Researcher: The binder is a nanobody, numbered sequentially along its chain, and the target is a bacterial HEPN AbiU2-like domain-containing protein.

Target: MENIPDTYIDLMAIVRKRLDAIDKIKSLGEENFYLSEIVAFHGRKIIEAIAFSCLLAVDNSLKSVPKEAEGQYNAEKIFRTLKKKGLNALQNPSIIRQASEEEKNQHNVNVVIEGIPAKCLTYDDLISIYKKLHNWLHELNPYTKKGHTEFNNINHPQLWSDMSRLESMMECHTITVRGIGFYCTLRDKDTGDTKMIAISKTSNTLV

Starting design: EVQLVESGGGLVQAGGSLRLSCVASGITIGRYAMAWYRQPPGNERDWVATIIHESTYYADSVKGRFTVSRDNAKNTLYLQMNSLEPEDTATYYCWDNWNQIWGQGTLVTVSS

Backbone model:
């Protein structure tokens, strides 16, 4: 795949659009099973897009996409394969700020990107969320004692917590794609589009 | 006009607590990334904490002592600072990553 950065930005635009759909459902102010299952549907598709983005990130001149993951749709299998191979390709939440005058003079940089070293979602976390979302997508078994309203009331808080965790991970992050570091924002303030900025050797990140 | 205004700084003894506020005017704070920084006297501005949507992140030097939060209904970002130490003495600034603006700063002095 020769246009990996362009393919990555397209996947991130899909993540943005699905998060926007989730936000529209939230703005309706209704809590019912049928709206929540639509949220879960988008949430699973977001996790699949993240899994594919990890495959793009590991596809570089020194390593190839694992054969077991190539052509795979199931995000759980992709994440397990990447974890087993020790291939760390997840996004790191980050912020971007103006460099101080001292930083500009000493390091010849205009911008500081601060990667957040704090614990982020892991492959295991994403697998856990992905499996929980699956439970929303099957019709309820009549041998359970829970109807749609009860199921929603019990599971709704975790559903929305998990959607917020995905959004926080992806909103503004750093990622290495084919050995090149990028800062990615899902939504540029001026255009509304997903944007990536290559991190130059002179743009330093301190955390 | 668009601005962020920090408040809640002051003099406090070591071991004490303060709560900083950062109130936005002319803009609505969203759920996007916002951060607290601090600039100790004679030093550069250091990262303290970040909130992105509902996830929070902290510098190692403040983990377990500081808590960042926001209340969108009040258009305000908060920093709860507990177990303050003299090395926490600094001017504290809020940063809005979406709007790319700094607050004006509030001075915190921790005496021993």

How do they sit together?

Modeller: The structures and binding outcomes here are all computational predictions, not measured in any experiment. Against the target's helices, binder R31 in CDR1 forms salt bridges with D23 and E167, and Y32 rests on E171. In CDR2, I52, H53 and S55 gather around target S168, while T50 and Y57 lie against I116 in a target loop.

Along the target's strands, binder framework residue Y37 hydrogen-bonds to E114, and W95 and W102 lean on R97. From CDR3, N97 and Q100 hydrogen-bond to the backbone of target I96, and W98 covers the loop from R187 to K189.

Researcher: What happens with T50V and W95D?

Modeller: The variant is far less likely to bind, by the model, and has no reliable pose. Valine keeps threonine's shape beside target I116. Aspartate could in principle pair with target R97, but it gives up the broad ring that lay against that arginine, plausibly the greater cost. The starting sequence remains the working design.

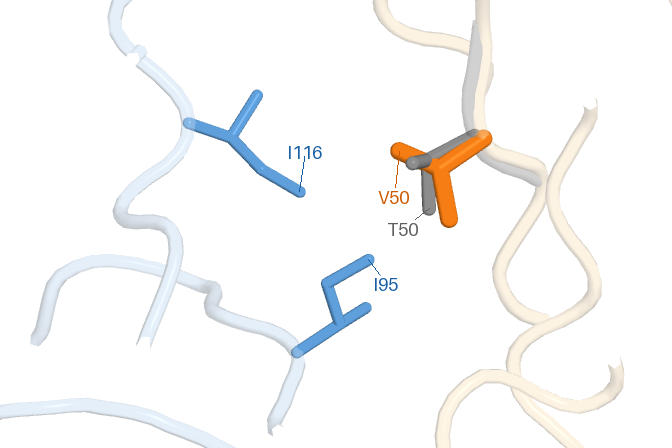
T50V is overlaid on the earlier pose near I95 and I116, with the old side chain gray, the new one orange and target residues blue. Throughout, dashed lines are the polar contacts of just the one model drawn; the text follows the consensus of the predictions, so the two can differ.

Researcher: How about Y32F with N97V?

Modeller: Predicted binding is sharply reduced, and the placement becomes uncertain. Phenylalanine keeps the ring that met target E171 but drops the hydroxyl. Valine might suit neighboring target I95, yet its side chain cannot hydrogen-bond to the I96 backbone as asparagine's can. Either loss could matter.

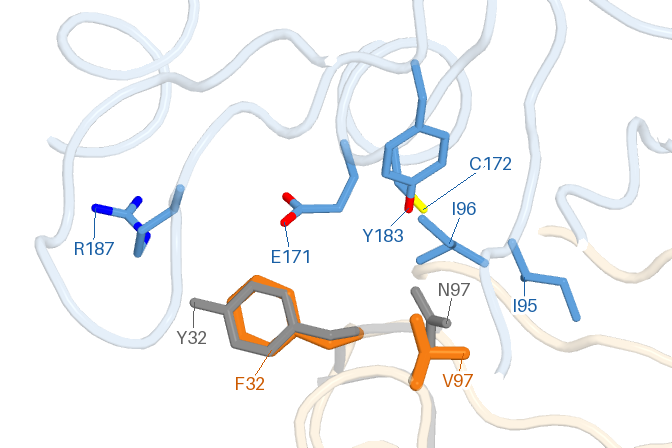
N97V and Y32F are overlaid on the earlier pose near target I95, I96 and E171.

Researcher: And R31G, Y32G and H53S together?

Modeller: That combination underperforms badly in silico, with no dependable pose. The glycines remove the charge that paired with target D23 and E167 and the ring on E171, while serine shortens another side chain facing that helix. Stripping CDR1 so heavily could explain it, so this says little about serine alone.

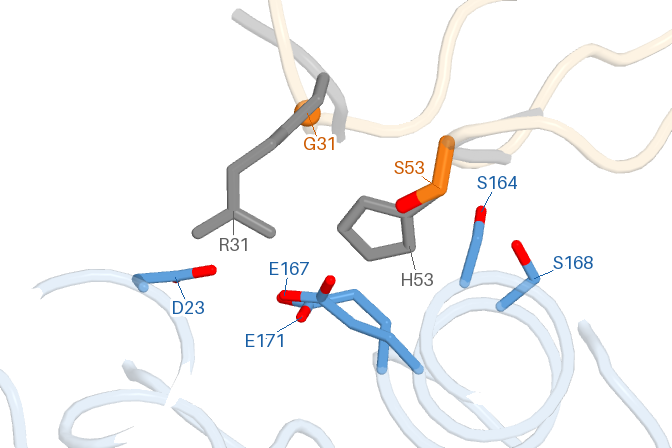
H53S and R31G are overlaid on the earlier pose near target D23, E167 and E171.

Researcher: What of Y32H, S55T and Y57R?

Modeller: The calculation strongly disfavors them. T55 keeps the hydrogen bond to target S168 and R57 still lies on I116, but H32 only grazes E171. The pose also moves, and binder W47 loses its contact with I116. A smaller ring at 32 and a charge beside a hydrophobic residue are both suspects.

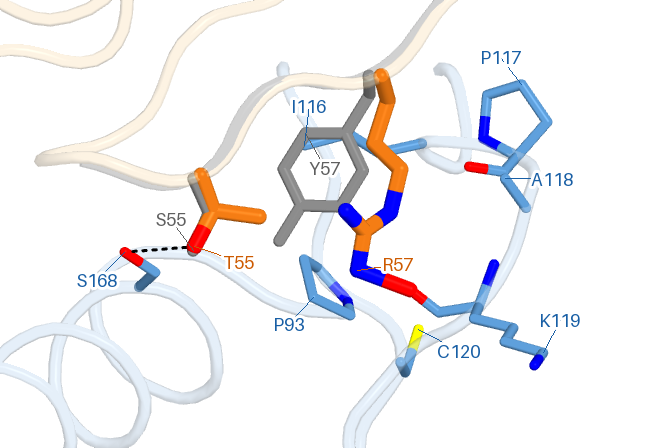
Y57R and S55T are shown with target I116, A118 and S168.

Researcher: Suppose the mutations are R31K, T50V and Y57F.

Modeller: This variant is predicted to bind better and becomes the working design. K31 retains the salt bridges to target D23 and E167 and rests against E167, though it sits near the positive R187. V50 reaches target I95 as well as I116, and F57 touches A118 along with I116. In the framework, W47 gains contact with target E114, while D46 comes close to that like charge.

Both CDR2 mutations shed a hydroxyl beside nonpolar side chains, which probably suits this patch, although no mutation is isolated. Valine's presence here also points toward W95D as the trouble in the earlier pair.

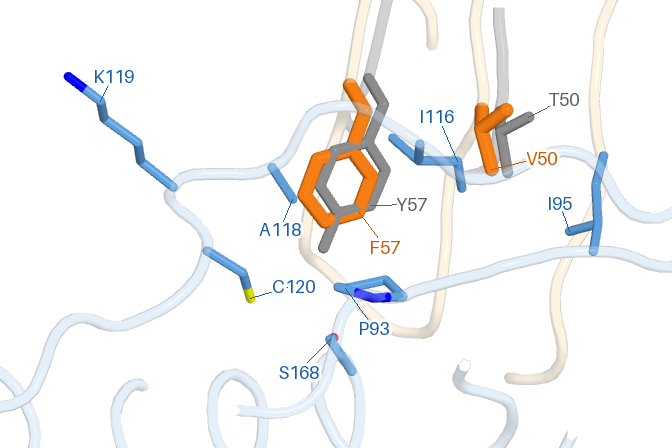
Y57F and T50V are shown with target I95, I116 and A118.

Researcher: On that background, what do Y32F, S55N and N97D do?

Modeller: They make binding much less likely, by the model, and no pose can be trusted. In the working design, Y32 lies against target E171 and R187, and it again loses its hydroxyl. Asparagine changes the reach of the group bonding to target S168. Aspartate keeps N97's shape but cannot normally donate a hydrogen bond, which may spoil the link to the I96 backbone.

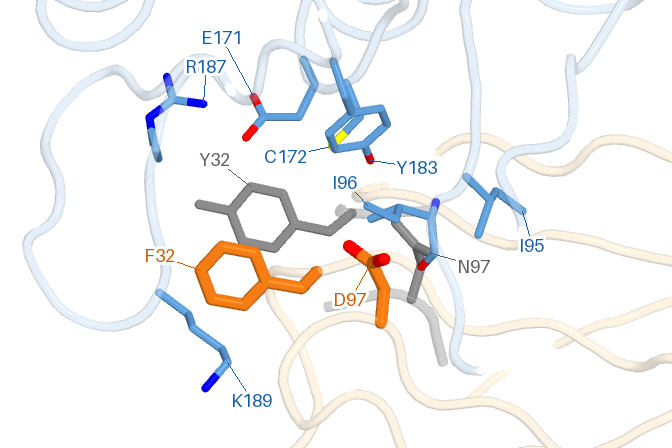
N97D and Y32F are shown with target I96, E171 and R187.

Researcher: What about Y32Q and A35M, both in CDR1?

Modeller: Predicted binding falls steeply, without a credible pose. Glutamine is polar but lacks the flat ring that met target E171 and R187. A35 only brushes target I95, and methionine may be too large for that space rather than filling it.

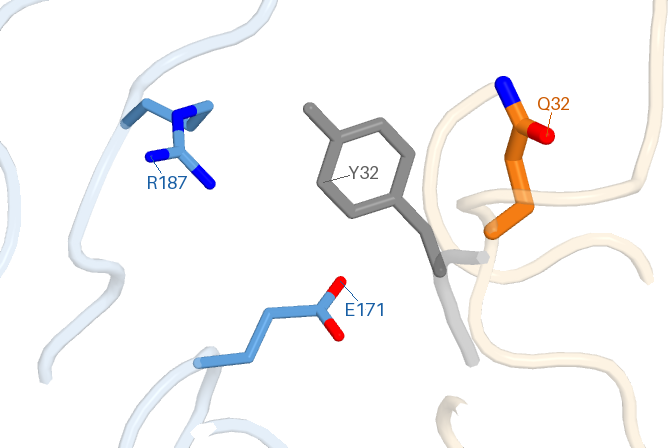
Y32Q is overlaid on the earlier pose beside target E171 and R187.

Researcher: How does CDR2 take V50L, I52F and S55V?

Modeller: The variant is predicted to bind far worse, and its position is unresolved. Leucine adds bulk against target I95 and I116, phenylalanine adds it against S168, and valine removes the hydroxyl bonded to S168. Crowding or the lost bond might be responsible.

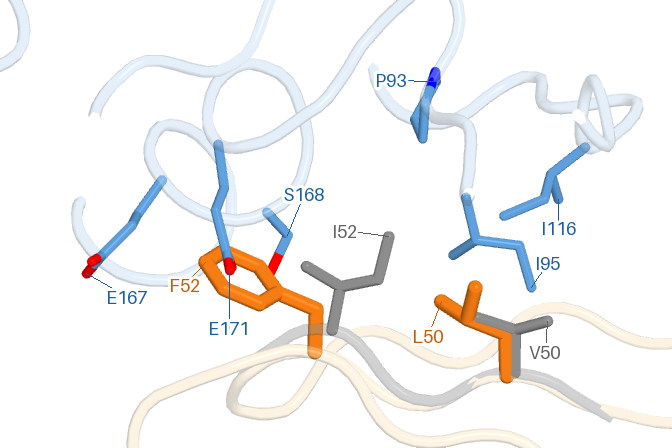
I52F and V50L are overlaid on the earlier pose near target I95, I116 and S168.

Researcher: What comes of K31R with H53S?

Modeller: The pair outperforms the working design in silico, and both mutations carry forward. The restored arginine keeps the salt bridges to target D23 and E167, adds D20 and rests against D23, though R187 is still close. Where H53 simply lay against target S164 and E167, S53 hydrogen-bonds to both. Binder W98 also gains a hydrogen bond to the R187 backbone.

A small hydroxyl seems suited to this polar helix face. Since the starting arginine does not reach D20, the surrounding mutations may help position it, but the credit cannot be divided.

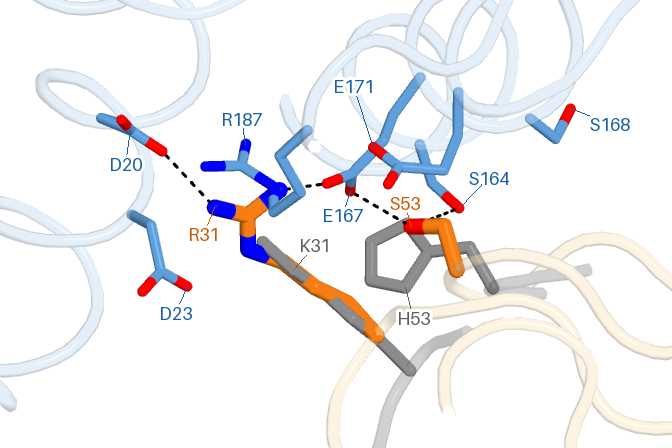
K31R and H53S are shown with target D20, D23, S164 and E167.

Researcher: Where do F57R and N99Y lead?

Modeller: To a large drop in predicted binding. R57 touches target I116 and A118, and Y99 settles against K189, which asparagine hardly reached. Binder Y32 gains a hydrogen bond to target R187, while W47 loses contact with E114 and D46 moves away from that like charge. These contacts do not readily explain the drop, though arginine at 57 again accompanies a poor result.

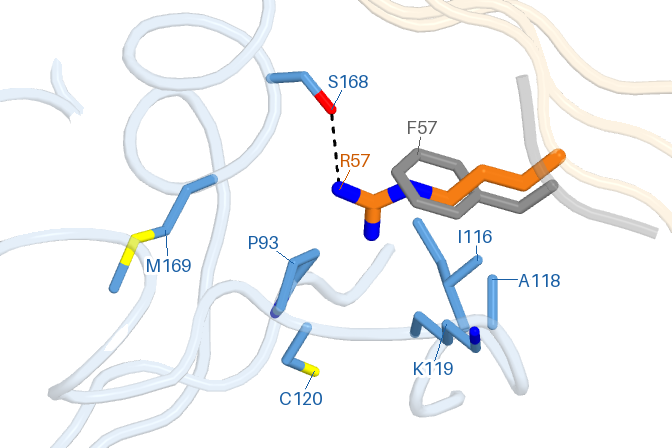
F57R is shown with target I116, A118 and K119.

Researcher: And S53Y, W95I and N99Y?

Modeller: This set is heavily disfavored by the calculation, which finds no convincing pose. Tyrosine at 53 puts a bulky ring where serine bonded to target S164 and E167. Isoleucine offers target R97 much less surface than tryptophan, and Y99 enlarges a marginal contact with K189. The first two look more disruptive, but that is inference.

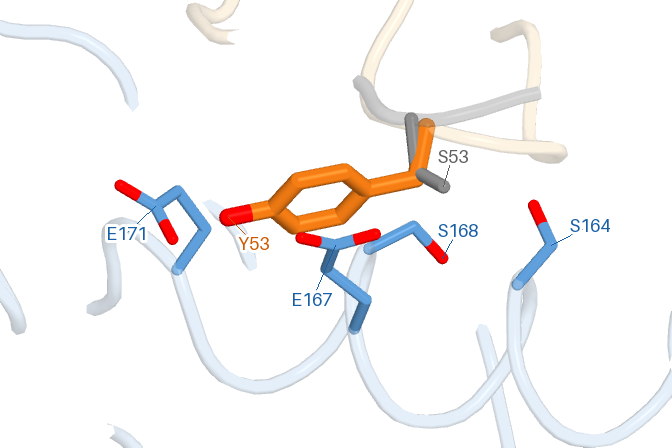
S53Y is overlaid on the earlier pose near target S164, E167 and S168.

Researcher: What is the result for I52R and N99D?

Modeller: The variant underperforms by a wide margin in silico. R52 extends beyond target S168 to P93 and S94, and D99 forms a salt bridge and a backbone hydrogen bond with K189. Binder A33 and E54 gain hydrogen bonds to target E171 and S161, and W47 trades E114 for I116.

However, binder Y37 loses contact with target I95, and S53 loses its bond to E167. The long arginine may disturb the fit, so attractive new contacts need not mean a better interface.

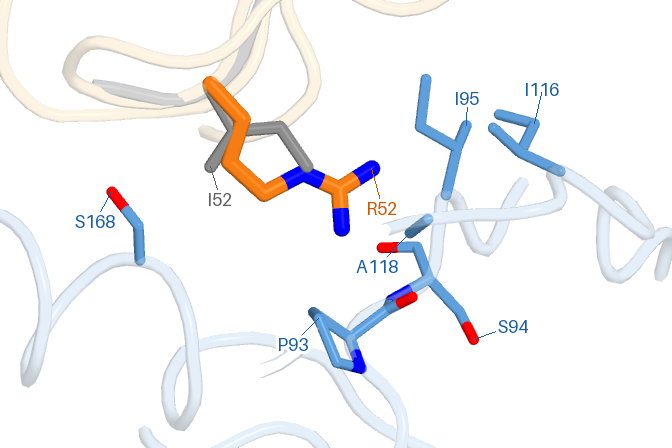
I52R is shown near target P93, S94 and S168, with the old binder overlaid on the new pose.

Researcher: How do A33N, I52V and N99G fare?

Modeller: They are predicted to bind much worse, with no settled pose. A33 in CDR1 just skims target I95 and C172, where a larger polar group may fit poorly. Valine trims the side chain on target S168, and glycine removes a light touch on K189 and may loosen CDR3.

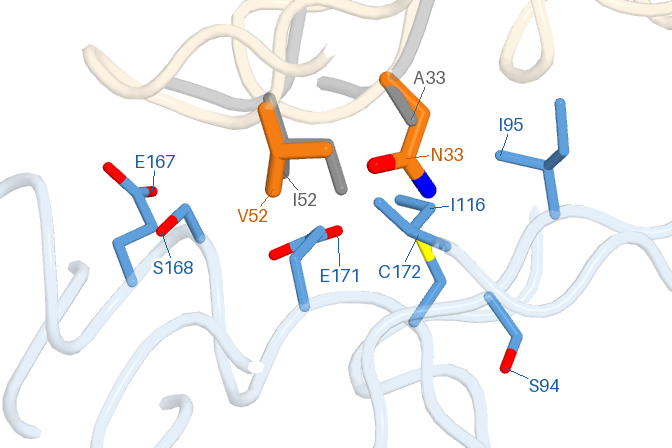
I52V and A33N are overlaid on the earlier pose near target I95, S168 and C172.

Researcher: What about R31K, V50P and I52V?

Modeller: Predicted binding is greatly reduced, and the pose is unreliable. Lysine replaces the arginine that reaches target D20, but it appeared in an improved design, so it seems an unlikely sole cause. Proline could distort the backbone facing target I95 and I116, and valine again shortens the side chain on S168.

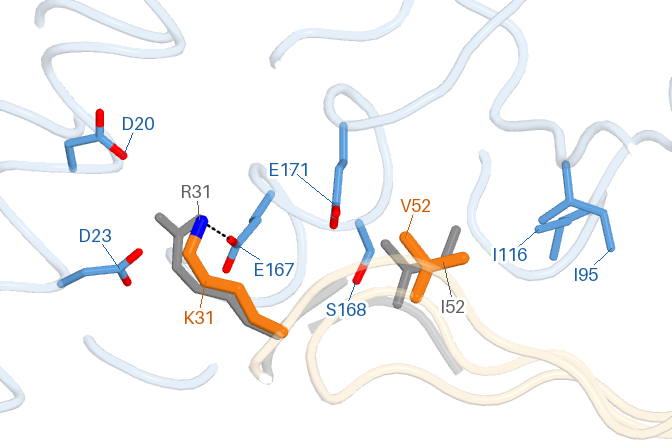
R31K and I52V are shown with target D20, D23, E167 and S168.

Researcher: And R31G, S53K and E54D?

Modeller: The calculation disfavors this variant severely and cannot place it with confidence. Glycine gives up the salt bridges to target D20, D23 and E167. Lysine at 53 brings a positive charge near that acidic patch, but may be too long for serine's place beside S164. Aspartate shortens the CDR2 side chain that pairs with target K26.

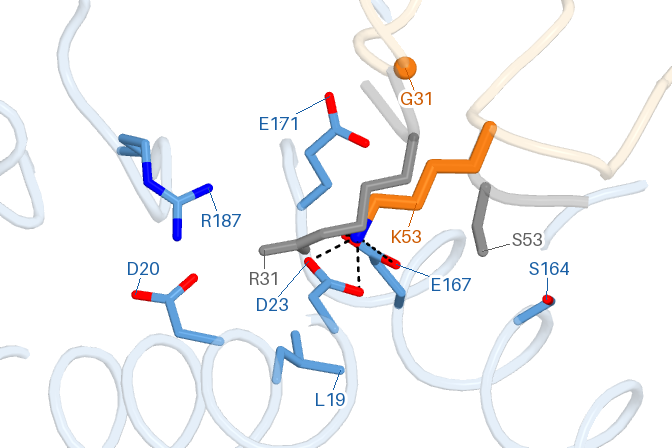
R31G and S53K are shown with target D20, D23, S164 and E167.

Researcher: What do R31M, Y32A and S53L give?

Modeller: A design far less likely to bind, by the model, with no trustworthy pose. Methionine is long but uncharged, alanine removes the ring on target E171, and leucine has no hydroxyl for S164 or E167. Together they probably leave a nonpolar surface facing charged helices.

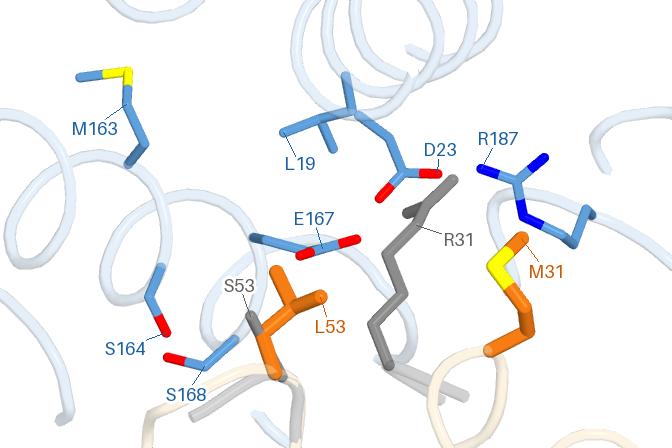
R31M and S53L are overlaid on the earlier pose near target D23, S164 and E167.

Researcher: Which design comes out best overall?

Modeller: The one carrying T50V, H53S and Y57F, with R31 restored. It is predicted to bind better than the start, and its modelled interface is confident.

Final design: EVQLVESGGGLVQAGGSLRLSCVASGITIGRYAMAWYRQPPGNERDWVAVIISESTFYADSVKGRFTVSRDNAKNTLYLQMNSLEPEDTATYYCWDNWNQIWGQGTLVTVSS

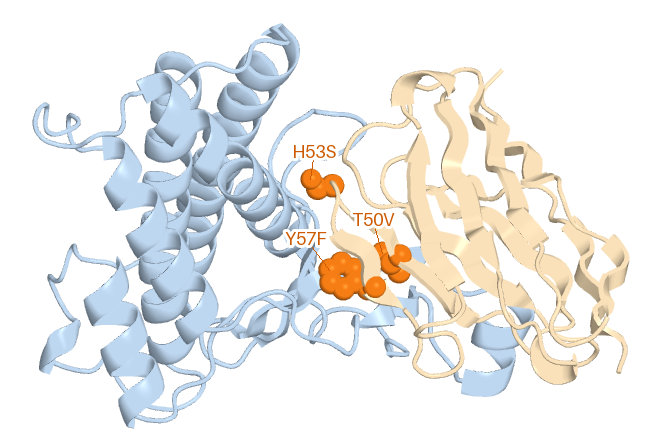
The whole final complex shows the target in pale blue and the binder in pale orange, with side chains that differ from the start as orange spheres.

Researcher: So what does this target want from a binder?

Modeller: Against the helices, the predictions favor a positive side chain at binder position 31 for target D20, D23 and E167, with arginine in the best design. They also favor tyrosine at 32 on E171 and small hydroxyls at 53 and 55 for S164, E167 and S168, while E54 pairs with K26. The patch formed by target I95 and I116 appears to suit binder V50 and F57, with I52 nearby on S168.

Along the strands and adjoining loop, the favored design keeps W95 on target R97, N97 and Q100 bonded to the I96 backbone, and W98 on R187 and K189. Framework residues Y37, W47 and W102 complete the contact.

The predictions discourage removing the charge at 31, placing arginine at 57, putting long or bulky side chains at 53, or replacing Y32, I52, S55, W95, N97 or N99. Those mutations always came with others, so each warning applies most firmly to the combinations tried.